The target is a GNAT family N-acetyltransferase.

Target sequence: MIVPFEPWHLVAITPQPHQIGSIRTEQHAGNIASVGAFTCLHNGQPVAIGGIVPAEKYGLVFDSGIGYAWMMISAGITHLWPEIFRATRRELHRALANYHRIEASTTFPEGERMLAMLGMRCDGHLKKFNHRGEDSSLWAITR

Starting minibinder sequence: SLQEWLDYEDKMALMLYIMIATGKNFKDVTKEEFEKAMKGAKATGQFTDKIFKMVREQYEKLQ

The predicted pose of the binder on its target:
């Protein structure tokens, strides 16, 4: 079931191993809630959280017209991916009313497959891009 | 149309389910893996016969 993000969702979610260690504080949850996000609940348990934030949150440019899409996801939820995919696609297309370009990055093949299915295209490869110093692929969709 | 937009969404969702279930790019999924994943997807009740047909046609086209 897809619901609006609430701060407790960030505390309750158990992400995939490669996302363990992401900062999950009350301040971080408040920042997410302020820009809007969605949560997928399964039996009352948060199993996916995603949203689109202004790209300036990454120290790039002020009021760029560029959004950054992000997602935190639990392991072992293959059967919920269709619901999560539909919600993500609808949010992405709605957000294109407010951003002329939406970017996302990923370090793993499943992420690349999802971004490709969402209609995003790979625009680059970024060396040591994430907080763990891992190489990433950069994907984008434009209006 | 709205229905065409939703059908495309469901086609992509089922293809993604298959890739997640198999851990492979769609073109690299073997026939045995494809049939097993399609059975698993059918058990979820999230897709119509129309969507299964569309995805099967796509898979067969790539083989």
């Amino acid at each position: 079931m897809i619901v609006p993000f609430e701060p407790w969702h960030l505390v309750a979610i158990t992400p995939q191993p490669h996302q363990i260690g992401s900062i999950r504080t009350e301040q971080h949850a408040g920042n997410i809630a302020s820009v809007g996000a969605f949560t997928c609940l399964h039996n009352g348990q948060p199993v996916a959280i995603g949203g689109i934030v202004p790209a300036e949150k990454y120290g790039l440019v002020f009021d760029s017209g560029i959004g950054y899409a992000w997602m935190m996801i639990s392991a072992g939820i293959t059967h919920l991916w269709p619901e999560i995919f539909r919600a993500t696609r609808r949010e992405l297309h709605r957000a294109l009313a407010n951003y002329h370009r939406i970017e996302a990055s990923t370090t793993f093949p499943e992420g690349e497959r999802m971004l490709a299915m969402l209609g995003m295209r790979c625009d680059g490869h970024l060396k040591k891009f994430n907080h763990r110093g891992e190489d990433s692929s950069l994907w984008a969709i434009t209006r | 149309s709205l229905q065409e937009w939703l059908d495309y969404e469901d086609k992509m969702a089922l293809m993604l389910y298959i890739m997640i279930a198999t851990g492979k790019n769609f073109k690299d999924v073997t026939k045995e893996e494809f049939e097993k994943a399609m059975k698993g997807a059918k058990a979820t009740g999230q897709f119509t016969d129309k969507i299964f047909k569309m995805v099967r046609e796509q898979y067969e086209k790539l083989q």

All structures and outcomes here come from computational prediction, and none has been measured in an experiment.

## Mutant 1

Problem: Is predicted binding to the target worse or better with Q46E?

Solution: Far worse. In the starting design, the binder's loop residue Gln46 lies against target Pro82 and hydrogen-bonds to the backbone of target His79, while its own backbone bonds to target Arg86. The mutant has no reliable bound structure. Glutamate is similar in shape but charged and without an amide NH2, so it may be a poor partner for the target's backbone.

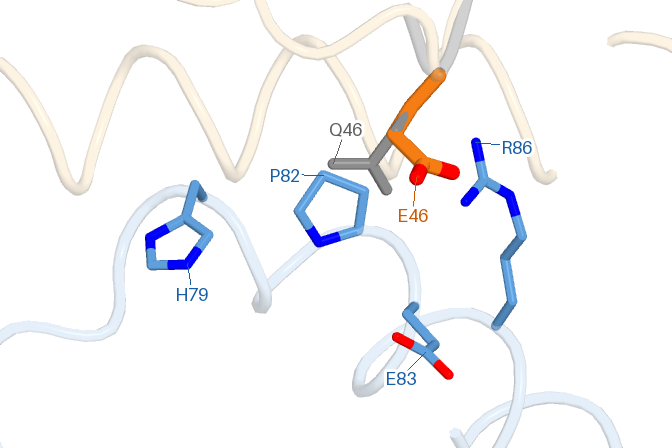
Q46E laid onto the parent's pose, with the old side chain gray, the new one orange, and target His79, Pro82, Glu83 and Arg86 blue. Throughout, dashed lines are the polar contacts of just the one model drawn; the text goes by what most predictions agree on, which may be fewer bonds.

## Mutant 2

Problem: Would you expect M12L with A21K to loosen this binder's hold on the target?

Solution: Yes, the predicted hold loosens greatly. On the binder's first helix, Met12 rests against target Phe85 and Met117, and Ala21 just grazes target Thr78. The mutant cannot be placed with confidence. A long, charged lysine might be awkward near Thr78, but this pair does not separate the two edits.

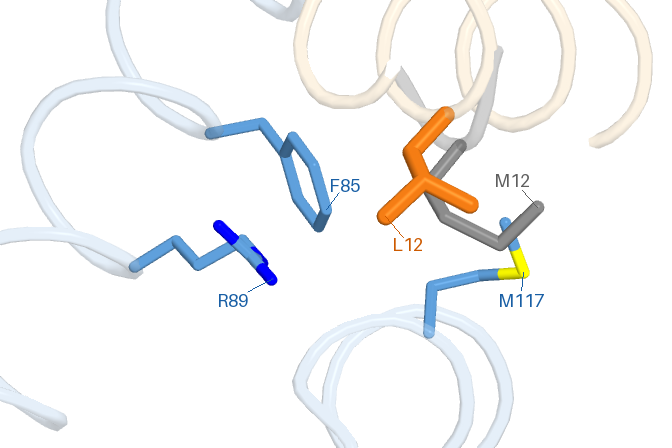
M12L beside target Phe85, Arg89 and Met117.

## Mutant 3

Problem: Is the K24I mutant a predicted improvement over the parent sequence for binding the target?

Solution: No, it is a large step backward. The binder's Lys24 sits in a loop and only brushes target Arg113, yet with isoleucine no convincing complex emerges. So slight a contact does not explain the loss; perhaps the branched side chain changes the loop's shape.

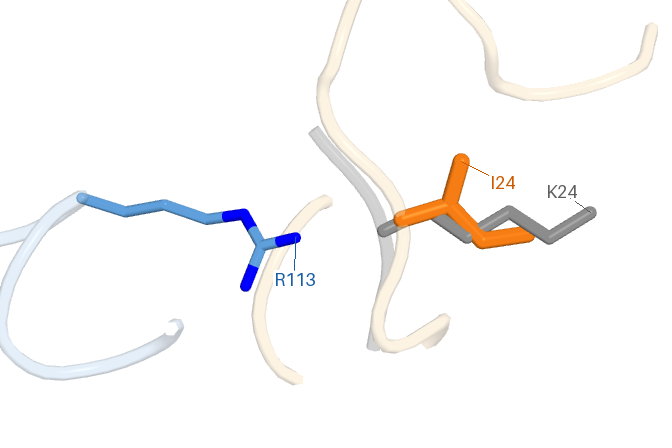
K24I near target Arg113.

## Mutant 4

Problem: Do W5H and D10Q undermine what the parent sequence already does well against the target?

Solution: Yes, they severely undermine predicted binding. The binder's Trp5 lies across target Arg89, Arg90 and His93, and Asp10, further along the first helix, forms a salt bridge with target Arg86. The edits shrink the ring and remove the charge. With the mutant's placement uncertain, neither change can be singled out as the cause.

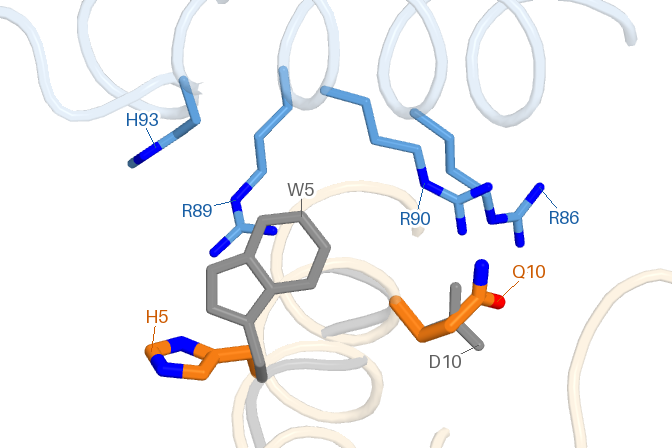
W5H and D10Q laid onto the parent's pose, with target Arg86, Arg89, Arg90 and His93.

## Mutant 5

Problem: Does N25Y make modelled binding worse or better?

Solution: Much worse. The binder's loop residue Asn25 hydrogen-bonds to target Arg113, and the tyrosine mutant finds no dependable position on the target. A short polar side chain probably meets the arginine at a distance that a bulky ring cannot match.

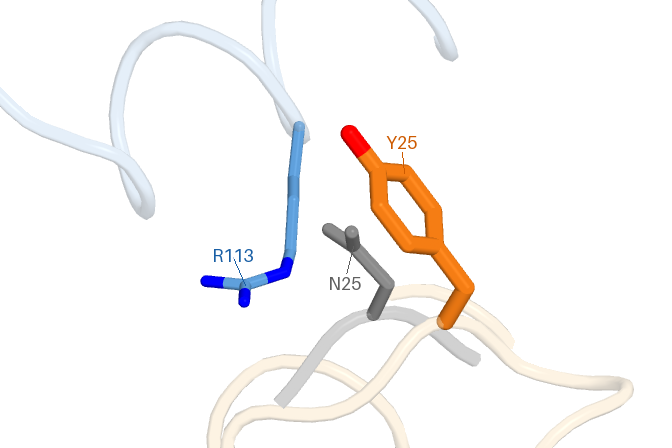
N25Y next to target Arg113.

## Mutant 6

Problem: Would you expect M12L with M19Q to weaken the binder's grip?

Solution: No, the predicted grip tightens, and this mutant becomes the parent sequence. In the first helix, Leu12 keeps methionine's hydrophobic contacts with target Phe85 and Met117. Binder Met19 presses against target Arg113 and Met117, whereas Gln19 only skims them, and binder Trp5 loses touch with target His93. The contacts do not explain the gain, which belongs to the pair. Since Leu12 is tolerated here, A21K becomes the likelier problem in mutant 2.

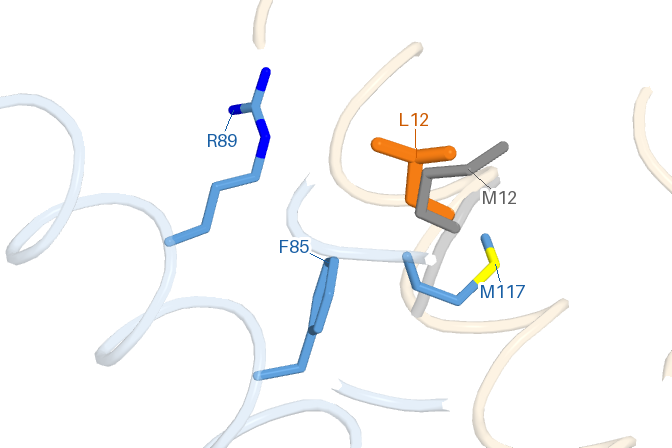
M12L with target Phe85, Arg89 and Met117.

## Mutant 7

Problem: Does the mutant carrying A13N and I20N improve on the parent sequence?

Solution: No, predicted binding falls a long way. Both positions are on the binder's first helix: Ala13 fits against target Pro82 and Phe85, and Ile20 against target Thr78, Trp81 and Glu110. No trustworthy complex is found for the mutant. Burying polar amides against these largely nonpolar surfaces is probably costly, though either edit could be responsible.

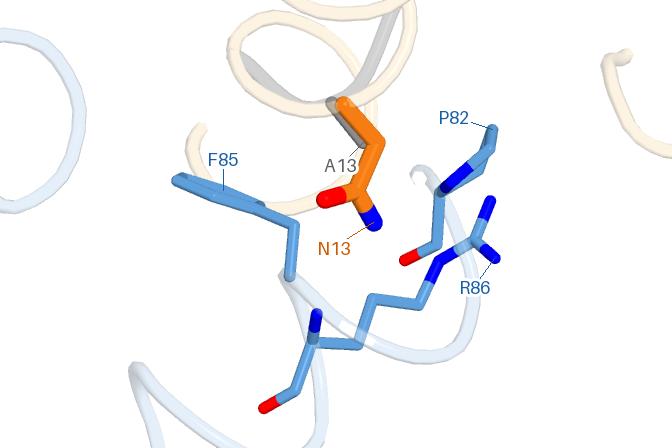
A13N laid onto the parent's pose, with target Pro82, Phe85 and Arg86.

## Mutant 8

Problem: Does D10N undermine what the parent sequence achieves against the target?

Solution: No, it builds on it, improving predicted binding, and D10N is carried forward. The salt bridge from binder Asp10 to target Arg86 becomes a hydrogen bond from Asn10, and binder Tyr17 picks up contact with target His79. A neutral partner seems sufficient for this arginine and may let the helix settle more favorably.

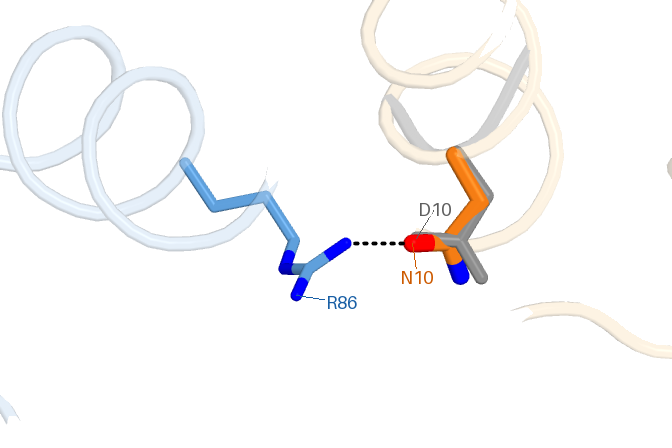
D10N beside target Arg86.

## Mutant 9

Problem: Is computed binding worse or better with M15W and I20F?

Solution: Worse, by a wide margin. The binder's Met15 leans on target Met117, while Ile20 nestles among target Thr78, Trp81 and Glu110. With both replaced, the binding arrangement becomes uncertain. The larger aromatic side chains may crowd the first helix away from the target, but their separate effects are unknown.

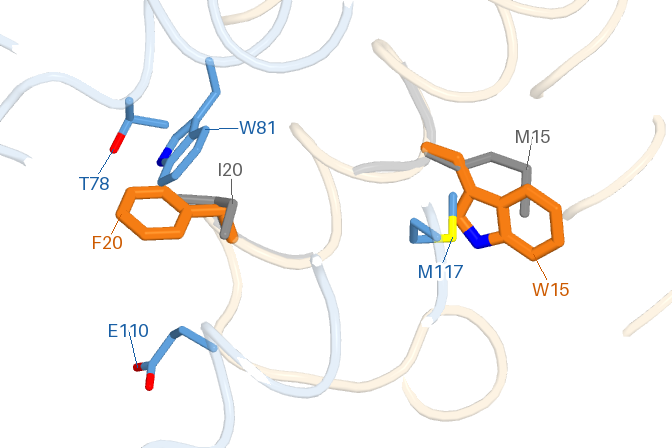
M15W and I20F with target Thr78, Trp81, Glu110 and Met117.

## Mutant 10

Problem: Would you expect N25D to loosen the hold on the target?

Solution: No, the predicted hold is about the same. The hydrogen bond from binder Asn25 to target Arg113 becomes a salt bridge from Asp25. Taken with the tyrosine result, this suggests that a compact polar group matters more here than charge. The parent sequence keeps Asn25.

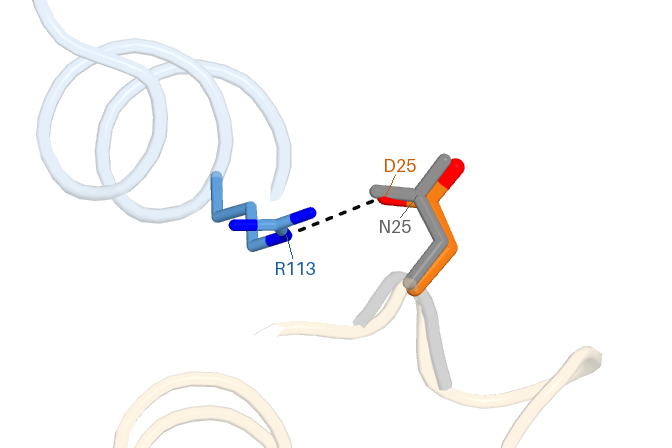
N25D beside target Arg113.

## Mutant 11

Problem: Is the mutant with T30S and M54R an improvement over the parent sequence?

Solution: No, its predicted binding is on par. The binder's Thr30 is in a loop and Met54 is in the third helix. Neither makes lasting contact with the target, nor do their replacements, which probably accounts for the indifference. Neither edit is kept.

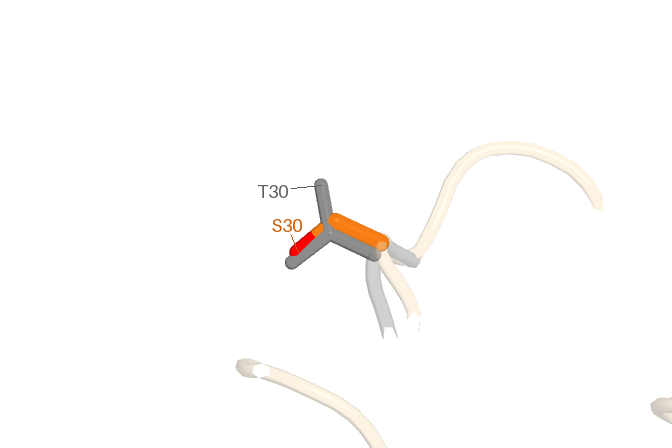
T30S, with no target residue close enough to draw.

## Mutant 12

Problem: Does T48S undercut the parent sequence's modelled binding?

Solution: No, it keeps pace. Binder loop position 48 has no consistent contact with the target as either threonine or serine, so losing a methyl group appears to matter little. Thr48 stays.

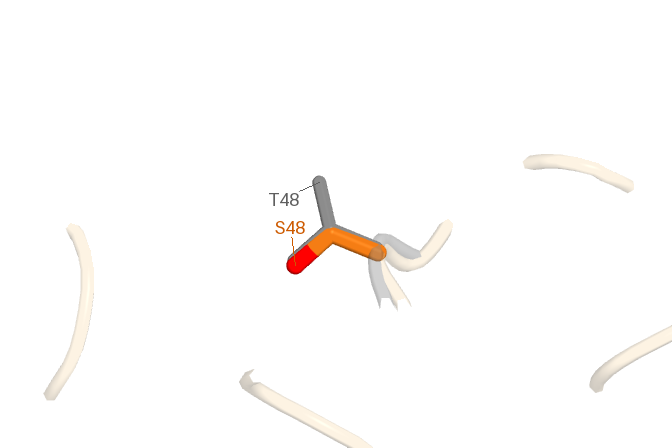
T48S, with no target residue near enough to show.

## Mutant 13

Problem: Is binding predicted to be worse or better with I20Y?

Solution: Far worse. Binder Tyr20 still meets target Thr78, Trp81 and Glu110, as isoleucine does. Elsewhere, binder Gln19 gains contact with target Arg113, while binder Tyr17 loses contact with target His79. The larger ring may shift the first helix, so that touching the same residues no longer means fitting as well.

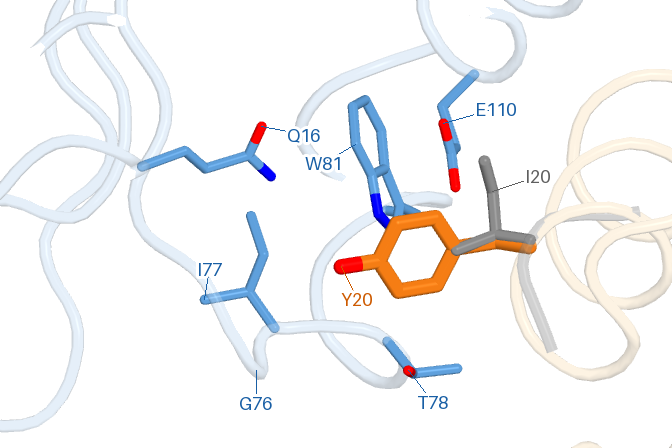
I20Y among target Gln16, Gly76, Ile77, Thr78, Trp81 and Glu110.

## Mutant 14

Problem: Would you expect Y17R to loosen the binder's hold?

Solution: Yes, the modelled hold loosens sharply. From the binder's first helix, Tyr17 covers target Thr78, His79 and Pro82, and the arginine mutant has no well-defined placement. A flexible, charged chain probably cannot replace the ring's packing, and it may also be unwelcome near the target's arginines.

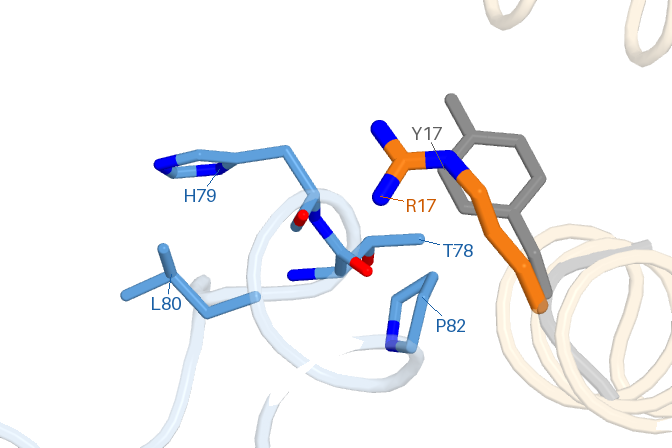
Y17R laid onto the parent's pose, with target Thr78, His79, Leu80 and Pro82.

## Mutant 15

Problem: Is T44H an improvement over the parent sequence for binding the target?

Solution: No, the two are predicted to be about level. In the binder's second helix, Thr44 scarcely reaches target His79, whereas His44 rests against it. This added contact brings no clear benefit, and the edit is not retained.

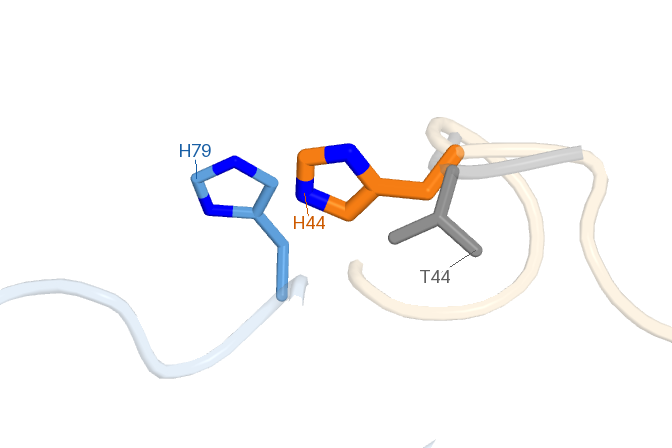
T44H next to target His79.

## Mutant 16

Problem: Does I20N alone undermine what the parent sequence does well?

Solution: Yes, predicted binding suffers heavily. Binder Ile20 fills the space by target Thr78, Trp81 and Glu110, and asparagine leaves no credible bound structure. The two side chains are broadly similar in size, so lost hydrophobic packing is the likely cause. This edit could account for mutant 7, leaving the effect of A13N unresolved.

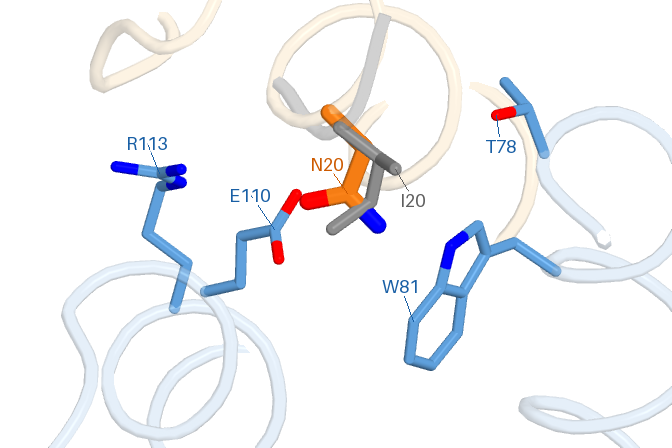
I20N with target Thr78, Trp81, Glu110 and Arg113.

## Mutant 17

Problem: Is predicted binding worse or better with W5E?

Solution: Better, and W5E joins the parent sequence. Near the start of the binder's first helix, Trp5 lies against target Arg89 and Arg90, but Glu5 makes no persistent target contact. Direct contacts therefore do not explain the gain. Longer-range attraction between glutamate and the arginine-rich surface is one possibility.

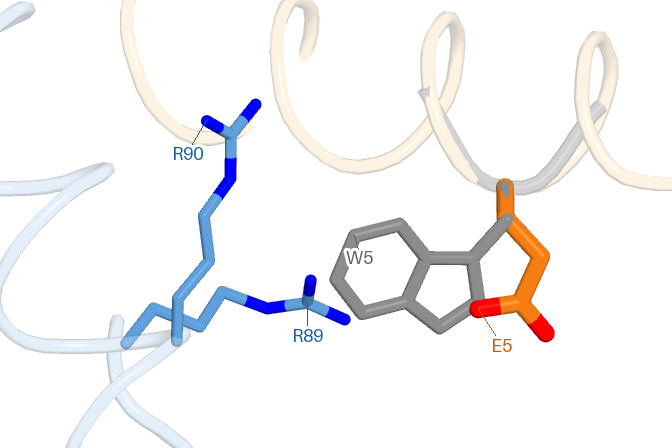
W5E near target Arg89 and Arg90.

## Mutant 18

Problem: Would you expect E9W with L12Y to weaken the hold on the target?

Solution: Yes, the predicted hold is far weaker. In the binder's first helix, Glu9 runs alongside target Arg86 and Arg89 and forms salt bridges with target Arg89 and Arg90, while Leu12 sits against target Phe85 and Met117. The mutant cannot be positioned reliably. Lost charge pairing, crowding by the new rings, or both could be responsible.

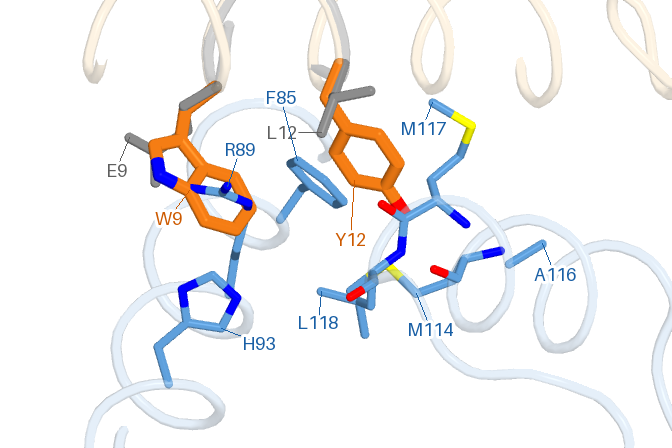
E9W and L12Y laid onto the parent's pose, with target residues including Phe85, Arg89, His93 and Met117.

## What this target wants

The best design is mutant 17, which carries W5E, D10N, M12L and M19Q. It is predicted to bind far better than the starting design, and its interface is modelled with confidence.

Final sequence: SLQEELDYENKLALMLYIQIATGKNFKDVTKEEFEKAMKGAKATGQFTDKIFKMVREQYEKLQ

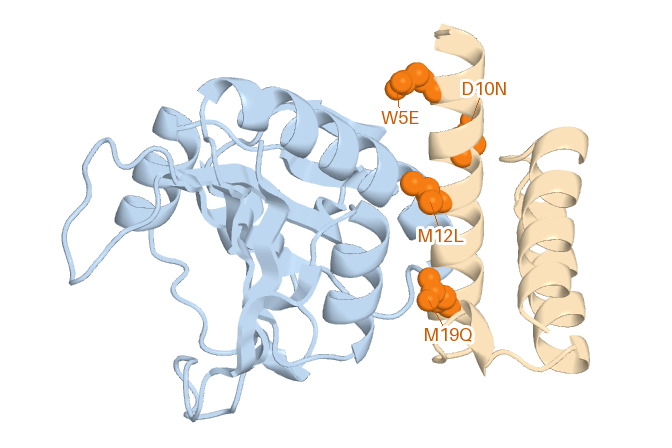
The whole final complex, with the target pale blue, the binder pale orange and the side chains that differ from the start as orange spheres.

The predictions favor a first helix with a closely fitted hydrophobic face. Binder Leu12, Ala13, Met15 and Leu16 together cover target Trp81, Pro82, Phe85, Met114 and Met117, although Leu16 is never varied. Single edits most clearly support an aromatic residue at binder position 17, against target Thr78, His79 and Pro82, and a compact aliphatic one at position 20, beside target Trp81.

Around this face, the predictions favor polar partners for the target's arginines: binder Glu9 for Arg89 and Arg90, neutral Asn10 for Arg86, and a short Asn25 or Asp25 for Arg113. Binder Gln19 and the backbone of Gly23 also meet that last arginine. Binder position 5 does better with glutamate than with tryptophan, while position 46 prefers glutamine, which bonds to the backbone of target His79 and joins binder Phe47 against target Pro82.

The computed outcomes argue against tyrosine or asparagine at binder position 20, arginine at 17, isoleucine at 24, tyrosine at 25 and glutamate at 46. Large rings at positions 9, 12 and 15 are suspect too, though they appear only in paired edits. An extra contact or salt bridge does not by itself improve predicted binding.